The target is bacterial 50S ribosomal protein L30.

Target sequence: MTDVATKPKGPSRRARKAAGGRAIKVTLVRSLIGSPRDQRETAKGLGLRKLRSHAVLEDTPAVRGMVRKIAHAVEVETVEKP

Starting nanobody (VHH), numbered sequentially along the chain: QVQLVESGGGVVQPGRSLRLSCAASGSISSIRFMGWYRQAPGKQRELVASIIVGSGITNYADSVKGRFTISRDNSKNTMYLQMNSLKPEDTAVYYCYALTNTPIDDDTVYVRDYWGQGTQVTVSS

Computed backbone of the complex, before any changes:
Amino acid sequence: MTDVATKPKGPSRRARKAAGGRAIKVTLVRSLIGSPRDQRETAKGLGLRKLRSHAVLEDTPAVRGMVRKIAHAVEVETVEKP
Amino acid sequence: QVQLVESGGGVVQPGRSLRLSCAASGSISSIRFMGWYRQAPGKQRELVASIIVGSGITNYADSVKGRFTISRDNSKNTMYLQMNSLKPEDTAVYYCYALTNTPIDDDTVYVRDYWGQGTQVTVSS
């Protein structure tokens, strides 16, 4: 997984293409059956109800904390906001 | 869009109780997760208690288990935090927090978070 630029440089014409902001796309790729309750609840709150479901989230500290709790069961990629 | 408004904060002596309220308005049918965070001066904001909308499953930080109870009144779209046996260490600004899930397609949801303005709780002699 290659995640190259995480923030834009100062304003320029080329850098403005991503002005809509950044989001992360989280995909549930591993079952949480048998996992601790806080991990299963975290996935429910993120809308990850079944394997291969996706959640597109704003990249905020609270959201990153939730994703971190279930990092072993998800794949994360940076996307543009829908 | 969701708006969250906290109330119920104040100054109390150790051992006393407070009940915080968070009223949600706007596009509230999409809320799937609600919780209370707190931030003491010089510390990071931390999750105190949370509740999954629908199932009602709750979770608590170890530091508040047995003393705090989160609940939700679906008819009023209001979440509560009952705080018993308050300690000086509970002094913080308490924030209401919500996550919404909006379907984008059959297997993908868009998730946004929302914060209230915070309410001060001070536990002091």

All structures and binding outcomes described here are computed, and none comes from an experiment.

The R112→K/D113→H mutant is predicted to bind far more weakly than the starting design. In the original CDR3, R112 grazes target E58, while D113 hydrogen-bonds to target T60 and lies near the like charge of E58. The mutant has no reliable modelled placement, so the loss cannot be traced to either swap.

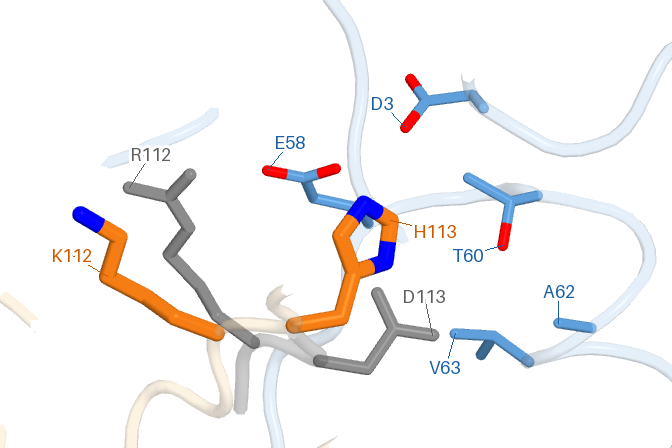
R112→K/D113→H near target E58, T60, A62 and V63, with old side chains in gray, new ones in orange and target residues in blue. Throughout, dashed lines are the polar contacts of just the one model drawn; only those that persist from model to model count as bonds in the text.

With Y110→W, predicted binding is improved over the start. The CDR3 tyrosine rests against target V56 and P82; tryptophan keeps these and extends to L57, E58 and K81. Its larger ring system probably covers more of the target's strand and C-terminal tail. Binder I104 also reaches P82, although binder N101 loses a hydrogen bond to the backbone of target G45. This mutant becomes the current lead.

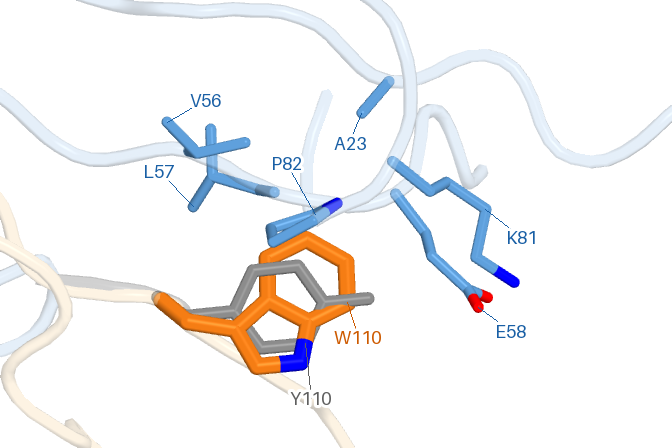
Y110→W among target V56, L57, E58, K81 and P82.

V109→T scores below the current lead. Both CDR3 residues form backbone hydrogen bonds with target H54 and V56, pairing with the target's strand, but the side chain's contact shifts from target A55 to G47. Threonine resembles valine in shape, so its hydroxyl may be a poor match for this largely nonpolar spot. In CDR2, T58 and N59 also lose hold of target R37 and D38.

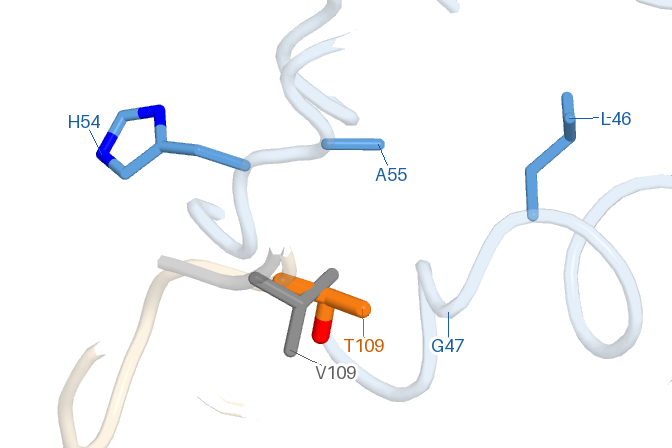
V109→T beside target L46, G47, H54 and A55.

I51→Y/D107→P is much less likely to bind than the current lead, by the model, and its position on the target is uncertain. I51 in CDR2 has no lasting target contact, whereas D107 in CDR3 makes a backbone hydrogen bond with target H54. Proline lacks an amide hydrogen and restricts the backbone, which could disrupt strand pairing. A bulky tyrosine at 51 could also disturb the nanobody's own fold.

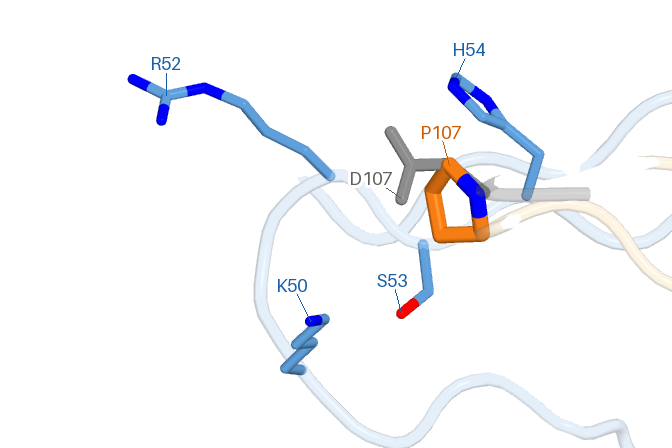
D107→P near target K50, S53 and H54.

For T58→N/W110→G, predicted binding is sharply reduced, and no dependable complex emerges. In the current lead, T58 hydrogen-bonds through backbone to target R37, and W110 spans target V56, L57, E58, K81 and P82. Glycine removes that whole aromatic surface and loosens the backbone. This is a plausible cause, though the swap at 58 may contribute.

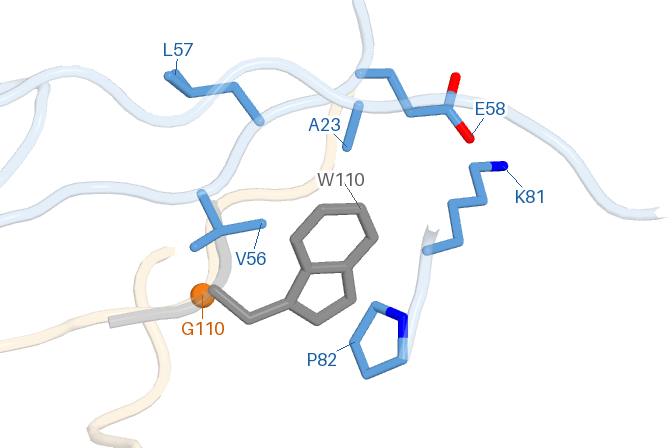
W110→G at the site formed by target V56, L57, E58, K81 and P82.

N59→L/L99→N scores far below the current lead. Before the swaps, N59 in CDR2 touches target D38, and L99 in CDR3 lies against target M66. The mutant would set a hydrophobic group beside an acid and a polar amide beside a methionine. Either mismatch might matter, but the model cannot place this nanobody reliably enough to show which.

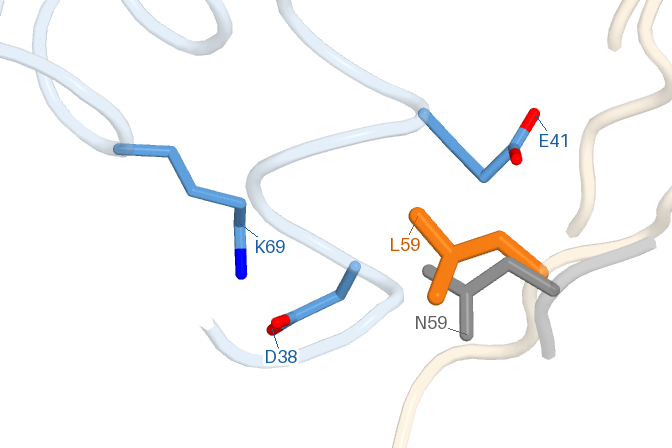
N59→L near target D38, E41 and K69.

The I57→V/D113→G mutant is predicted to bind more weakly than the current lead. Valine in CDR2 keeps the contact with target E41 and adds R37. Glycine at 113 gives up the hydrogen bond to target T60 and offers nothing in return, while binder Y97 leaves target M66. The contacts point toward position 113, although the swaps are not separated.

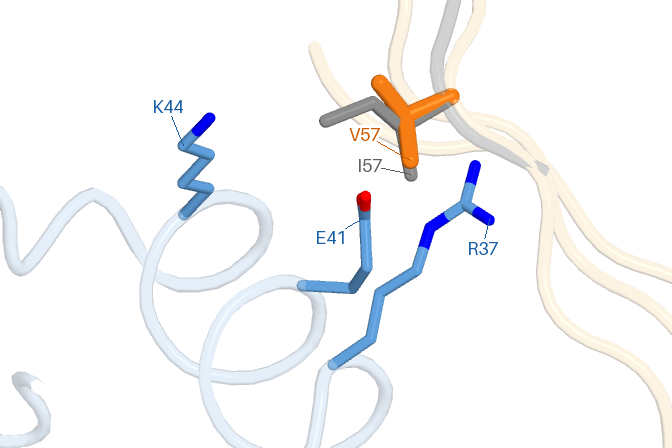
I57→V beside target R37, E41 and K44.

Predicted binding is also reduced for I51→T/T108→S. Neither residue at 51 engages the target, and serine at 108 meets target H54 as threonine does. Elsewhere, binder Y97 loses target M66, and binder W110 loses target K81. Removing threonine's branch may relax the CDR3 strand, or a polar residue at 51 may unsettle CDR2; the direct contacts do not decide the matter.

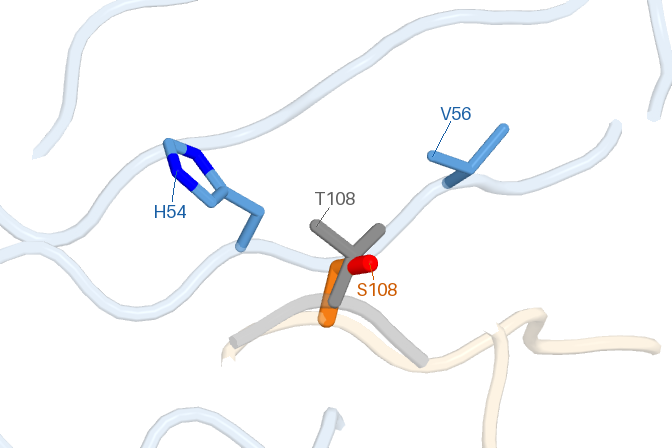
T108→S next to target H54 and V56.

S55→T leaves predicted binding essentially unchanged. The CDR2 serine makes no persistent target contact, and threonine only brushes target K44. Binder N101 regains its hydrogen bond to target G45 and binder V111 reaches target L46, without a net benefit. The swap is not carried forward.

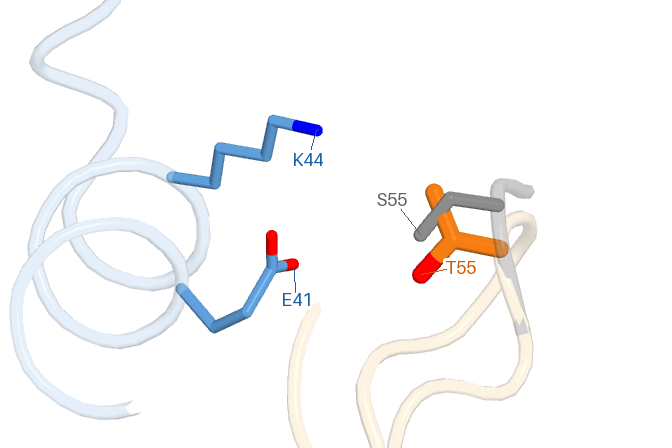
S55→T near target E41 and K44.

By the model, P103→D is less likely to bind than the current lead. This CDR3 position stays clear of the target in both designs, and the only contact lost is the distant hydrogen bond between binder T58 and target R37. The effect is presumably indirect, with proline helping to hold the loop in shape.

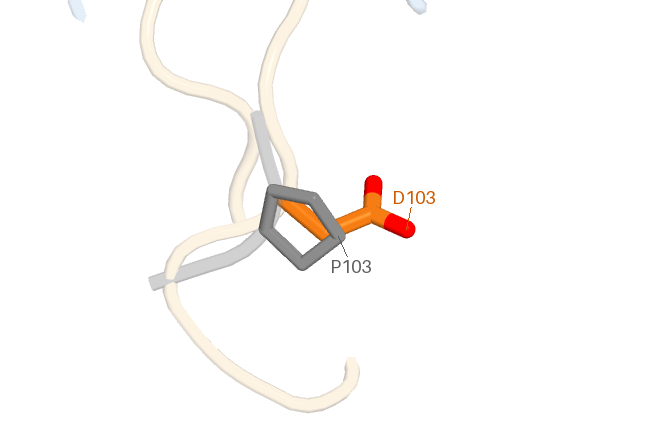
P103→D, with no target residue close enough to be drawn.

Y97→L scores below the current lead. The tyrosine, at the base of CDR3, lies against A62 and M66 on a target helix. Leucine keeps neither contact, suggesting that hydrophobicity alone is insufficient here without the ring's reach. A new contact between binder W110 and target A23 does not make up the difference.

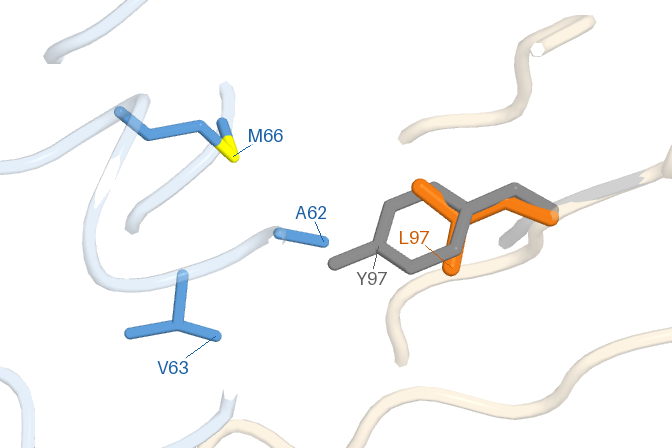
Y97→L facing target A62, V63 and M66.

The D113→L mutant is predicted to bind more tightly and becomes the current lead, retaining W110. Aspartate's hydrogen bond to target T60 gives way to light contact with T60 and V63. Leucine probably suits the nonpolar V63 and removes a negative charge from the vicinity of target E58. Unlike glycine in the earlier double mutant, it also supplies a packing surface. Elsewhere, binder R32, F33 and S55 gain contacts with target G45, T42 and E41, respectively, while binder T58 and N59 disengage.

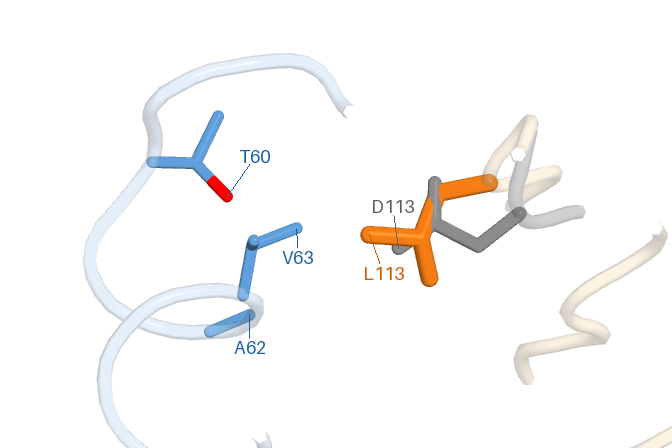
D113→L beside target T60, A62 and V63.

With L99→A/I104→L, predicted binding is improved again, and both CDR3 swaps join the current lead. L99 touches target L46 and M66, whereas alanine only skims M66. At 104, leucine keeps isoleucine's contact with target P82 and adds V56. Binder V111 now reaches target L46, perhaps using room freed by the smaller alanine. Neither swap is tested alone, so the gain belongs to the pair.

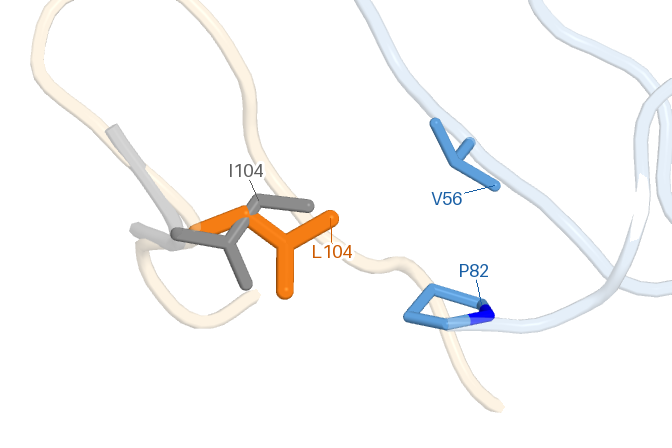
I104→L against target V56 and P82.

F33→L/I57→W is predicted to bind much more weakly than the current lead. F33 in CDR1 covers target T42, G45, L46 and M66, of which leucine retains only G45. I57 sits against target R37, D38 and E41, while tryptophan merely grazes E41 and K44. Binder R32, S55 and N101 also lose their contacts along this helix, suggesting that the pair of swaps shifts the nanobody away from it.

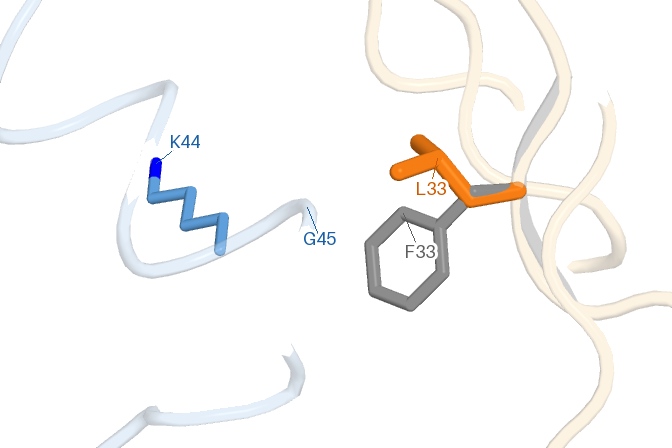
F33→L near target K44 and G45, with the old binder superimposed on the new pose.

I57→W on its own also scores far below the current lead. Tryptophan touches the same target residues as isoleucine, R37, D38 and E41, and new hydrogen bonds link binder Y37 to target A62 and binder S55 to target E41. However, binder V109 and V111 lose target G47 and L46. The bulky ring may displace CDR3, although the contacts explain the size of the drop poorly. Since this swap suffices for a large loss, the cost of F33→L remains unknown.

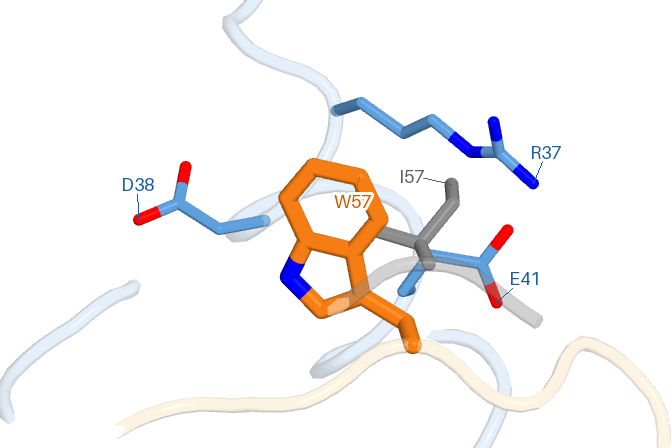
I57→W against target R37, D38 and E41.

Made on the current lead, S55→T again leaves predicted binding about the same. Serine now touches target E41, and threonine does likewise. The extra methyl group appears to add little at this edge of the interface, and serine is kept.

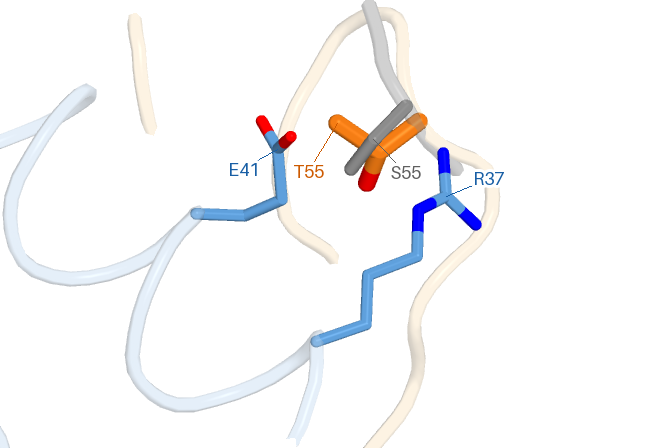
S55→T near target R37 and E41.

The best design overall carries L99→A/I104→L/Y110→W/D113→L, all in CDR3. It is predicted to bind far more tightly than the start, with a confidently modelled interface.

Final sequence: QVQLVESGGGVVQPGRSLRLSCAASGSISSIRFMGWYRQAPGKQRELVASIIVGSGITNYADSVKGRFTISRDNSKNTMYLQMNSLKPEDTAVYYCYAATNTPLDDDTVWVRLYWGQGTQVTVSS

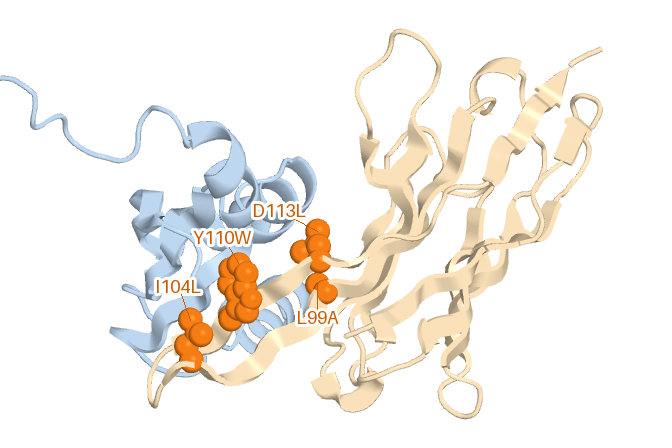
The final complex, with the target in pale blue, the binder in pale orange and the side chains that differ from the start as orange spheres.

The predictions favor a binder whose CDR3 pairs with the target strand at H54 and V56, through the backbones of binder D107, V109 and V111. In the final model, D107 also forms a salt bridge with target K50. Around this pairing, the preferred side chains are mostly nonpolar: valine at 109, a large aromatic at 110 over target V56–E58 and P82, and leucine in place of an acid at 113, near target V63. Alanine at 99 and leucine at 104 are favored as a pair.

On the target's helices, the favored arrangement has binder F33 across T42, G45, L46 and M66, and a medium-sized aliphatic residue at binder position 57 against R37, D38 and E41. Tyrosine is preferred to leucine at binder position 97, while 55 accepts serine or threonine.

The predictions argue against tryptophan at 57, threonine at 109 and aspartate in place of P103. Proline at 107, glycine at 110 or 113 and asparagine at 99 also warrant caution, although each appears only alongside a second swap.